# Antibody substitutions against a nickel-type superoxide dismutase maturation protease

The target is the nickel-type superoxide dismutase maturation protease from Chloroflexota.

Target sequence, possibly one domain of the protein: MEGELPRSGWREMALWLIRRRRLFRVTGDSMTPTLMSGAVVMLDPRAYRSRRPQEDEIVVTRHPRNTGLQIVKRVAAVIESRTESSAPSIGLILASDNAAAGADSRTFGPVGLDLVLGKVVSCLRQ

Starting antibody Fv, with each chain numbered sequentially: VH: QVQLVQSGAEVKKPGASVKVSCKAFGYTFIMFDIHWVRQAPGQGLEWVGWISPYNGVTNYAQKFQGRVTMTRDTSISTAYMELSRLRSDDTAVYYCARLEARKRLGNIWGQGTMVTVSS VL: DIQMTQSPSSVSASVGDRVTIACRASESINYFLNWYQQRPGKAPQLLIYAASLLQSGVPSRFSGSGSGTDFTLTINSLQPEDFATYYCQQDYSTSYTFGGGTKLEIK

Modelled complex:
């Protein structure tokens, strides 16, 4: 079970029908073997309204250098930076599950919470 | 419980080969890479390479290119490292490890396998 | 391969001391720097990942800092169990490398 994404069940389908889930189609091989290219996943766009992302969660974000592009990555770390005059800012260190493929925070550095579109909660179809 | 269990100690002569096994327990074997790291007596850690159990893709440190072969058998959740043309400076403890940058849950080490190369 | 240079190679300290260990990468590795502790006869154990984040179960007297090429491991108020060898390791590249190690000995 460790490292595997649960399959979508009836509960997830019901949440999708009432618009509490979005479908997202995975492109590329960066998340193999967890998610194959062409896989369809359930995204919870409200997962992070009241809490921050946690390590090991899979997220969809906008690419920080091309915000029209959406990417799917795993949260490898959550880092904080603080200034004396403001609340701590949160950055996500994003990583591909496939070490041989895909750009991640090795290339573009930490990703802010403002670019996070939601949490991947289940896989509908690989 | 998640663990990696390695094969027993080996004594080899120069020029021979050694094949060390690493069996995974308690997790889905194909979901995480297996790394091999060695440590000569009294020396530091030296990364040898990794293998993806999912598709068998490997990446070896330059120093070992041409002498190391990493394989796996997914039916028994086991990774292997074979080192050929052994010489005395290959004497070391060889570890397999699940070195996972994305989480504290992904860093699991085997118990180590002592390989001694002597004439 | 990215070279990782640790200093010092050894340090003698007393229980209660503050110790700082440095690690330098031959090129920028962003935050992809880990610290390991290895006690004699044991496999290494991860202490710190992503340069500054403590692994579960690691005492708060350990801390890490840095980004890019220069990184530091600090141990506040040394305890008897902290006498071990410490390694930095980068996972920025698909070909990992370890630093040469720092042996922390009791004075």
């Amino acid at each position: 079970m460790e490292g595997e994404l649960p399959r979508s069940g009836w509960r997830e389908m019901a949440l999708w029908l009432i618009r509490r889930r979005r479908l997202f189609r995975v492109t590329g091989d960066s998340m193999t073997p967890t998610l194959m290219s062409g896989a369809v996943v359930m995204l919870d766009p409200r997962a992070y309204r009241s809490r921050r992302p946690q390590e090991d969660e899979i997220v969809v974000t906008r690419h920080p250098r091309n915000t029209g592009l959406q990417i799917v990555k795993r949260v490898a770390a959550v880092i904080e930076s603080r200034t004396e005059s403001s609340a701590p800012s949160i950055g996500l260190i994003l990583a591909s599950d496939n070490a041989a493929a895909g750009a991640d925070s090795r290339t573009f550095g930490p990703v802010g919470l403002d670019l996070v579109l939601g949490k991947v909660v289940s896989c509908l179809r690989q | 419980q998640v663990q990696l269990v390695q094969s027993g100690a080996e004594v080899k002569k120069p020029g021979a080969s050694v094949k060390v096994s690493c069996k995974a327990f308690g997790y889905t074997f194909i979901m995480f890479d297996i790394h091999w790291v060695r440590q000569a007596p009294g020396q530091g850690l030296e990364w040898v390479g990794w293998i993806s159990p999912y598709n068998g893709v490997t990446n070896y440190a330059q120093k070992f290119q041409g002498r190391v072969t990493m394989t796996r058998d997914t039916s028994i959740s086991t990774a292997y490292m074979e080192l050929s043309r052994l010489r005395s400076d290959d004497t070391a403890v060889y570890y397999c490890a699940r070195l996972e940058a994305r989480k504290r849950l992904g860093n699991i080490w085997g118990q180590g396998t002592m390989v001694t190369v002597s004439s | 391969d990215i070279q990782m240079t640790q200093s010092p190679s050894s340090v003698s300290a007393s229980v209660g001391d503050r110790v700082t260990i440095a690690c330098r990468a031959s090129e920028s590795i962003n935050y992809f720097l880990n610290w390991y502790q290895q006690r004699p006869g044991k496999a290494p154990q991860l202490l710190i990942y992503a340069a500054s984040l403590l692994q579960s179960g690691v005492p708060s007297r350990f801390s890490g800092s840095g980004s890019g090429t220069d990184f530091t491991l600090t141990i506040n108020s040394l305890q008897p169990e902290d006498f071990a060898t410490y390694y930095c390791q980068q996972d920025y590249s698909t070909s990992y490398t370890f630093g040469g190690g720092t042996k922390l000995e009791i004075k």

All structures and binding outcomes described here are computed predictions, and none comes from an experiment.

## CDR-L1 and CDR-H3

The first mutant, L:F32W, is predicted to bind far more weakly than the starting design. (H: and L: mark the antibody's heavy and light chains, and target residues have no prefix.) L:Phe32, in CDR-L1, rests against Ile93 on a target strand and against Ser105 and Arg106 in a helix. With tryptophan there, the complex has no reliable predicted arrangement. The larger ring may be hard to accommodate in this version of the antibody, but there are no new contacts to confirm that. The starting sequence remains the working design.

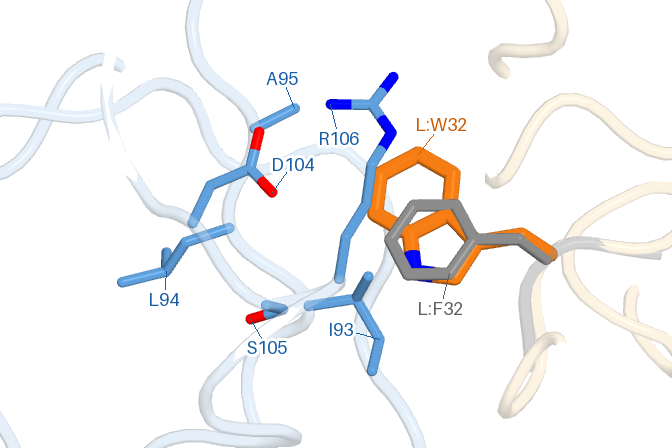
L:F32W beside Ile93, Ser105 and Arg106, with the old side chain in gray, the new one in orange and target residues in blue. In every panel, a dashed line is a polar contact in that particular model; the text goes by what most predictions agree on, which may be fewer bonds.

H:R102S, in CDR-H3, is predicted to bind worse and is set aside. H:Arg102 forms a salt bridge with Asp97 while lying against Arg74, so it meets both an opposite and a like charge. Serine would relieve the repulsion, but it is short and cannot form the bridge, and the mutant cannot be placed on the target with confidence. The arginine seems to contribute more than its positive neighbour costs.

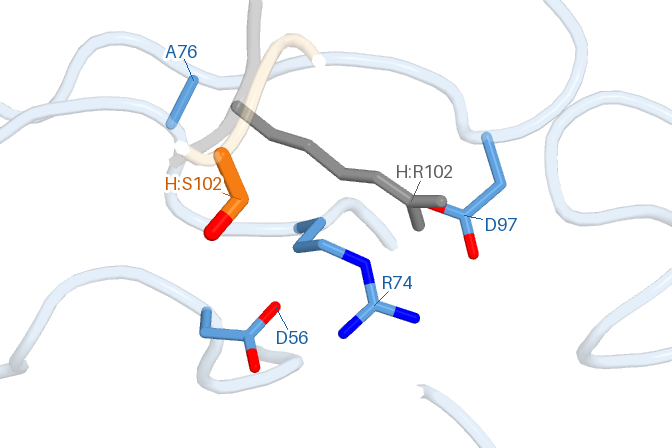
H:R102S with target residues Asp56, Arg74, Ala76 and Asp97.

## CDR-L3 at Arg106

With L:Y92F, the antibody is predicted to bind more tightly, and this mutant becomes the working design. L:Tyr92 lies against Arg106 and hydrogen bonds to it through its own backbone. Phenylalanine keeps both interactions, since neither needs the hydroxyl. Nearby, L:Asn30 gains a hydrogen bond to the backbone of Arg106, so the benefit may come from a small resettling of the light-chain loops around the helix.

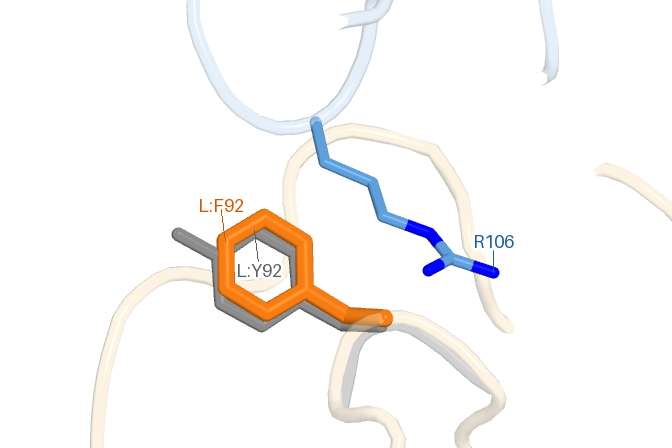
L:Y92F next to the target's Arg106.

Adding L:D91Q gives a mutant that is predicted to bind better, and it too is carried forward. L:Asp91 makes a backbone hydrogen bond to Arg106, whereas glutamine only grazes that residue, and L:Phe92 loses its backbone bond as well. The gains lie in the heavy chain, where H:Met31 comes against Gly3 and H:Tyr54 against Thr32. The local contacts do not explain the improvement. Removing the negative charge may let the whole Fv sit a little differently.

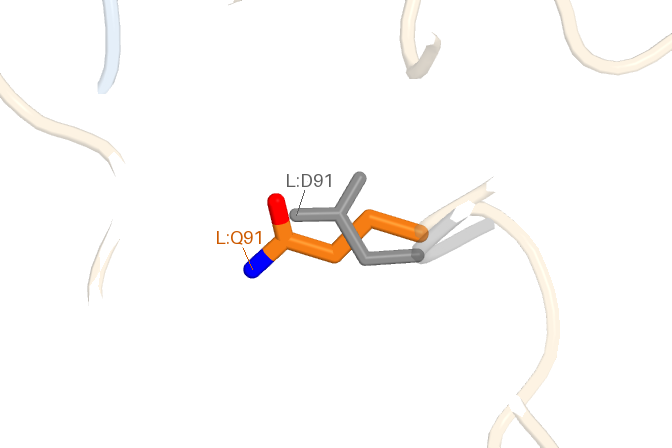
L:D91Q, with no target residue near enough to be drawn.

## The light chain at Glu55 and Ile93

The framework substitution L:Y49H is predicted to bind more weakly than the working design. L:Tyr49 both hydrogen bonds to Glu55 and packs against it. Histidine preserves the hydrogen bond but gives up the packing, and H:Met31 loses its contact with Gly3. This suggests that the surface of the larger ring matters alongside its polar group, and tyrosine stays.

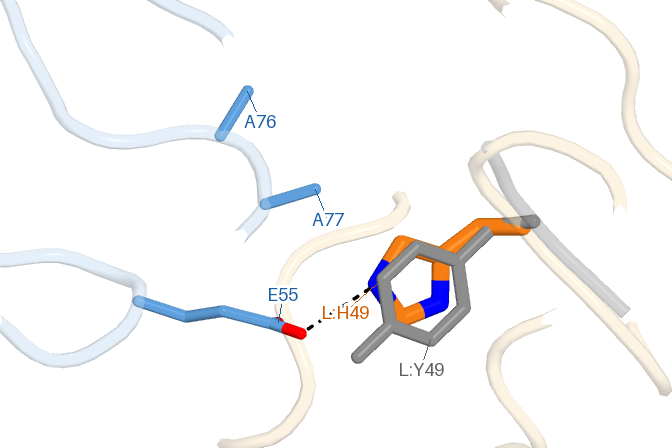
L:Y49H with target residues Glu55, Ala76 and Ala77.

Back in CDR-L1, L:F32L is predicted to bind much worse. The phenylalanine's fit against Ile93, Ser105 and Arg106 gives way to a complex with no dependable geometry. Leucine is hydrophobic but branched, and it probably cannot replace the flat face that an aromatic ring offers to this patch. The working design keeps phenylalanine.

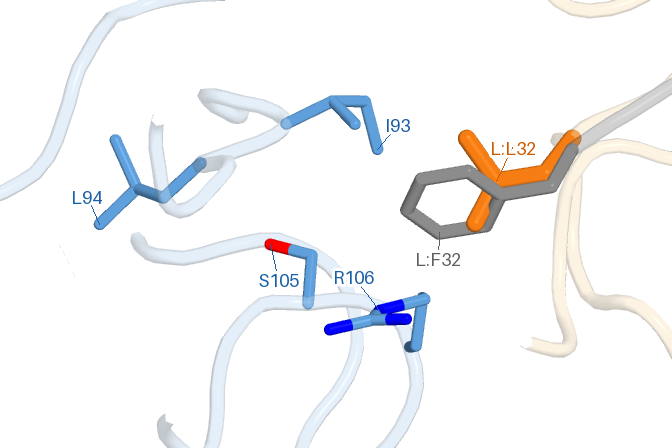
L:F32L near target residues Ile93, Leu94, Ser105 and Arg106.

## The heavy-chain loops and the neighbouring Ile93 patch

A mutant combining H:Y27N, H:R102N and H:R104Q is predicted to bind far more weakly and is dropped. In the working design, H:Tyr27 of CDR-H1 only brushes Glu2. H:Arg102 now forms its salt bridge with Asp56 and lies against Arg74 and Ala76, while H:Arg104 also packs and pairs with Asp56. The mutant yields no trustworthy placement. Replacing both arginines with neutral amides is a plausible cause, although the three substitutions cannot be judged separately.

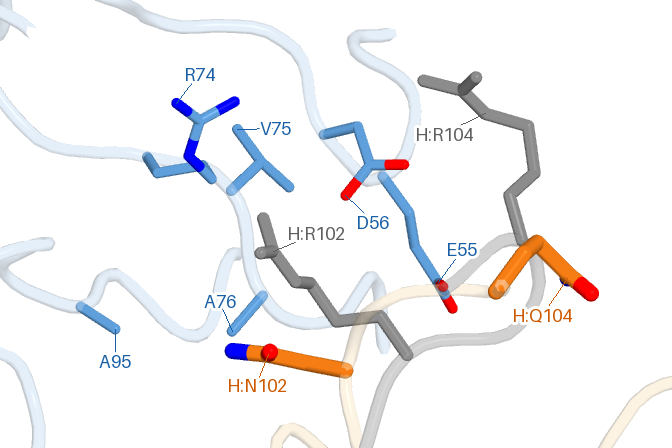
H:R102N and H:R104Q laid onto the earlier design's pose, near Glu55, Asp56, Arg74 and Ala76.

L:F32W, now made alongside L:Gln91 and L:Phe92, is predicted to bind worse than the working design and is not kept. This time the tryptophan can be placed, and it covers the same Ile93, Ser105 and Arg106 as phenylalanine. L:Gln91 and L:Phe92 even gain backbone hydrogen bonds to Arg106, so the contacts do not account for the loss. The penalty is milder than in the starting design, which suggests that it depends on the surrounding residues.

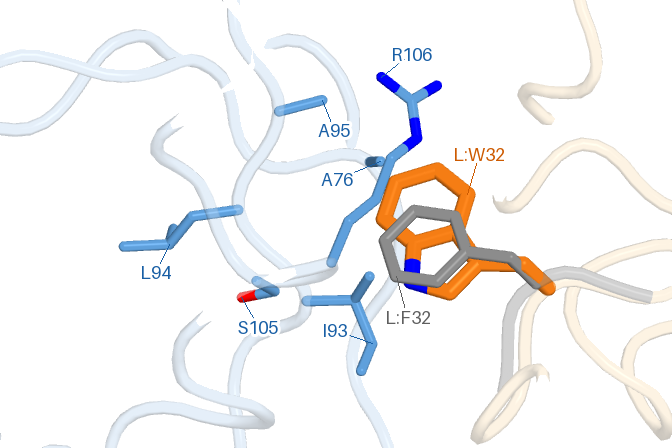
L:F32W among target residues Ala76, Ile93, Ser105 and Arg106.

Together, H:F32H, H:W50V and H:R102D give a mutant predicted to bind far worse. Beforehand, H:Phe32 of CDR-H1 lies against Glu2, H:Trp50 of CDR-H2 covers Ala99 and Ala100, and H:Arg102 pairs with Asp56. Afterwards, no binding mode emerges with any certainty. Aspartate could be repelled by Asp56, valine offers much less surface than tryptophan, and histidine is smaller and more polar than phenylalanine. Any of these might contribute, and none is retained.

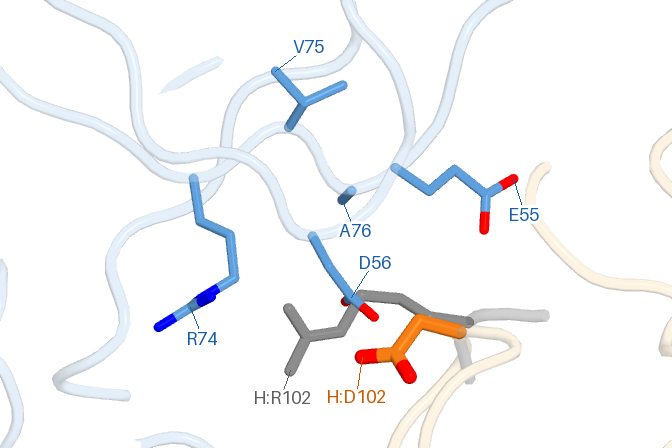
H:R102D laid onto the earlier design's pose, with Glu55, Asp56, Arg74 and Ala76.

The single substitution H:K103Q is predicted to bind much more weakly, leaving the working design as it is. H:Lys103, in CDR-H3, hydrogen bonds to Glu55 through its backbone. Glutamine could in principle do the same, yet the mutant has no well-defined position on the target, so that bond alone does not explain the result. One possibility is that the loop needs a positive charge near the acidic pair Glu55 and Asp56.

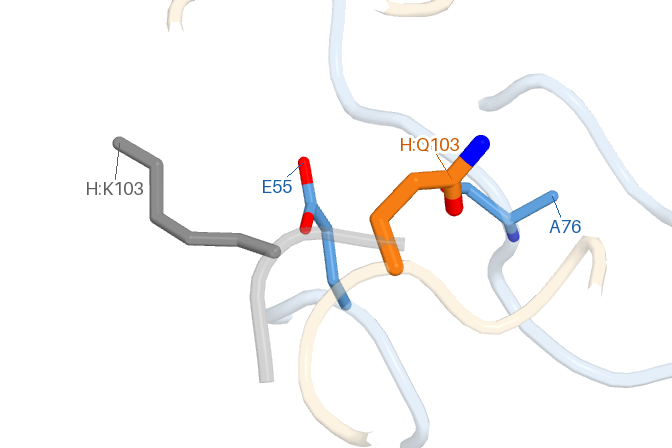
H:K103Q beside target residues Glu55 and Ala76.

With L:F32E, the antibody is predicted to bind worse, and the substitution is discarded. The modelled binding mode also changes. In place of the ring's contacts with Ile93, Ser105 and Arg106, glutamate touches Gly68 and hydrogen bonds to its backbone. A carboxylate is presumably a poor partner for Ile93, and the new bond belongs to a different arrangement of the complex, so it does not reinforce the original interface.

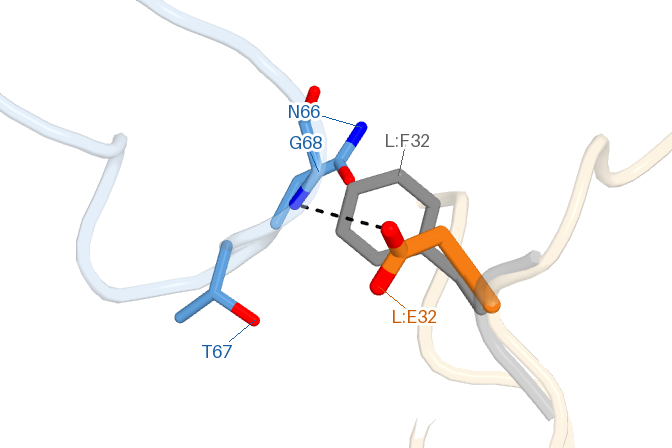
L:F32E with the old binder laid onto the new pose, near Asn66, Thr67 and Gly68.

## CDR-H3 between Glu55 and the Ser96 loop

The combination of H:E100K, H:K103G and L:F32W is predicted to bind more tightly, and all three substitutions enter the working design. H:Glu100 has no steady contact with the target, but lysine in its place forms a salt bridge with Glu55. At H:103, the backbone bond to Glu55 gives way to glancing contacts between glycine and Asp56, Arg74, Val75 and Ala76. L:Trp32 keeps the phenylalanine's partners and also reaches Ala76.

H:Arg102 moves as well. It leaves Asp56, Ala76 and the like charge of Arg74 to hydrogen bond with the backbone of Ser96 and rest against Ala99. The new lysine may supply the charge near Glu55 that H:K103Q removed without replacement. Tryptophan is unfavourable in both mutants that carry it as the only substitution, so it may either suit the rearranged interface or be a cost that the other changes outweigh.

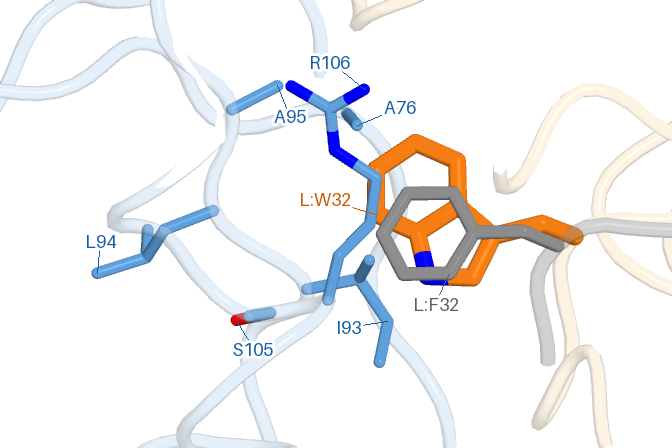
L:F32W with target residues Ala76, Ile93, Ala95, Ser105 and Arg106.

The reversion H:G103K is predicted to bind more weakly, so glycine stays. Where glycine skims Asp56 and the strand from Arg74 to Ala76, the restored lysine leans on Glu55, and H:Lys100 loses its salt bridge there. H:Arg102 abandons Ser96 and Ala99 and returns to Asp56, close to Arg74. This mutant isolates position H:103 and shows that glycine contributes in this background. Its flexibility and lack of a side chain probably leave Glu55 free for H:Lys100 and allow the loop to turn toward Ser96.

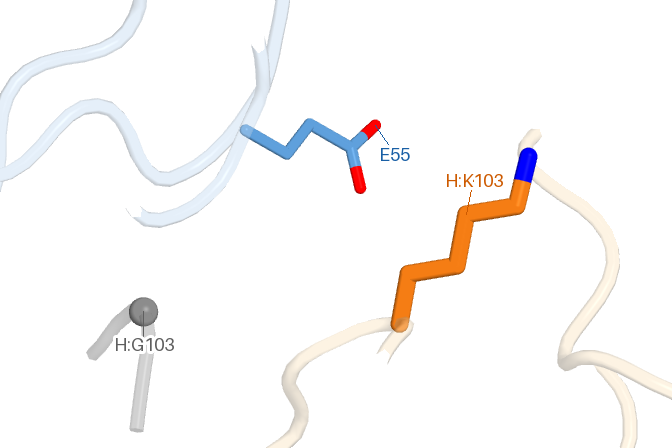
H:G103K beside Glu55, with the old binder laid onto the new pose.

A mutant carrying H:F32H, H:R102Q and L:S93D is predicted to bind far worse and is not adopted. H:Phe32 sits against Glu2 and Gly3, whereas histidine scarcely reaches Glu2. Glutamine at H:102 touches Ala76 in place of Ser96 and Ala99, though it does remove a positive charge near Arg106. In CDR-L3, L:Ser93 has a faint contact with Arg106, and aspartate finds no steady partner despite its complementary charge.

Elsewhere, H:Lys100 loses Glu55 and ends up near Arg74, and H:Met31 loses Gly3. H:Leu105 gains contact with Asp56 and H:Arg104 escapes the like charge of Arg74, but these apparently do not compensate. The loss cannot be assigned to any one substitution.

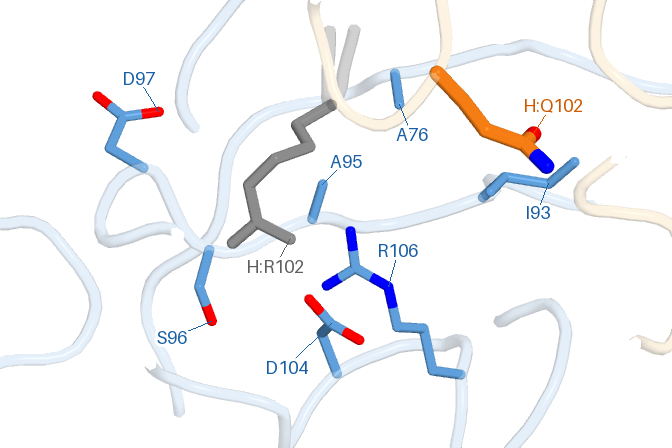
H:R102Q with target residues including Ala76, Ser96, Asp97 and Arg106.

## The whole interface

The best design carries H:E100K, H:K103G, L:F32W, L:D91Q and L:Y92F. It is predicted to bind far better than the starting antibody, and its interface is modelled with confidence.

Final sequence: VH: QVQLVQSGAEVKKPGASVKVSCKAFGYTFIMFDIHWVRQAPGQGLEWVGWISPYNGVTNYAQKFQGRVTMTRDTSISTAYMELSRLRSDDTAVYYCARLKARGRLGNIWGQGTMVTVSS VL: DIQMTQSPSSVSASVGDRVTIACRASESINYWLNWYQQRPGKAPQLLIYAASLLQSGVPSRFSGSGSGTDFTLTINSLQPEDFATYYCQQQFSTSYTFGGGTKLEIK

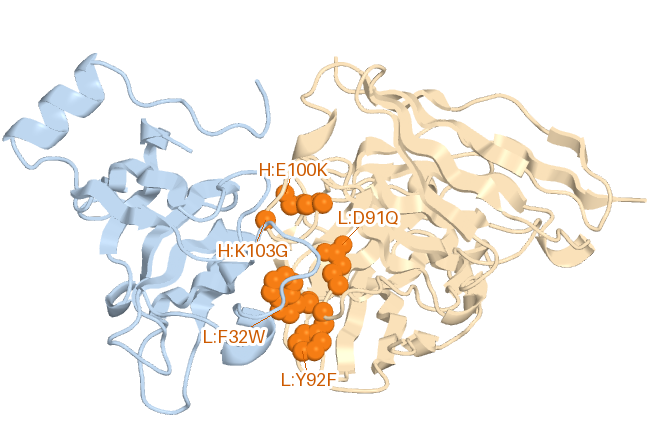
The whole final complex, with the target in pale blue, the antibody in pale orange and the side chains that differ from the start as orange spheres.

The predictions favor a positively charged CDR-H3 flanked by aromatic residues. H:Lys100 pairs with Glu55, H:Arg104 pairs with Asp97, and H:Arg102 reaches Ser96 and Ala99. With lysine at H:100, glycine is preferred to another lysine at H:103, so the placement of charge appears to matter more than its total. Every mutant that replaces H:Arg102 is predicted to bind worse, although only serine is tested alone.

On the light chain, the models favor an aromatic ring at L:32 against Ile93, Ser105 and Arg106, with tryptophan succeeding only in company with the CDR-H3 substitutions. They also prefer phenylalanine at L:92 against Arg106, glutamine over aspartate at L:91, and tyrosine at L:49 against Glu55.

The remaining heavy-chain contacts hold the target's N-terminus and loops. H:Phe32 and H:Arg98 meet Glu2, H:Met31 and H:Tyr54 flank Pro33, and H:Trp50 covers Ala99. None is tested singly, so the case for keeping them rests mainly on their modelled contacts. The predictions argue against leucine or glutamate at L:32, histidine at L:49, and removing positive charge from CDR-H3 without supplying it elsewhere in the loop.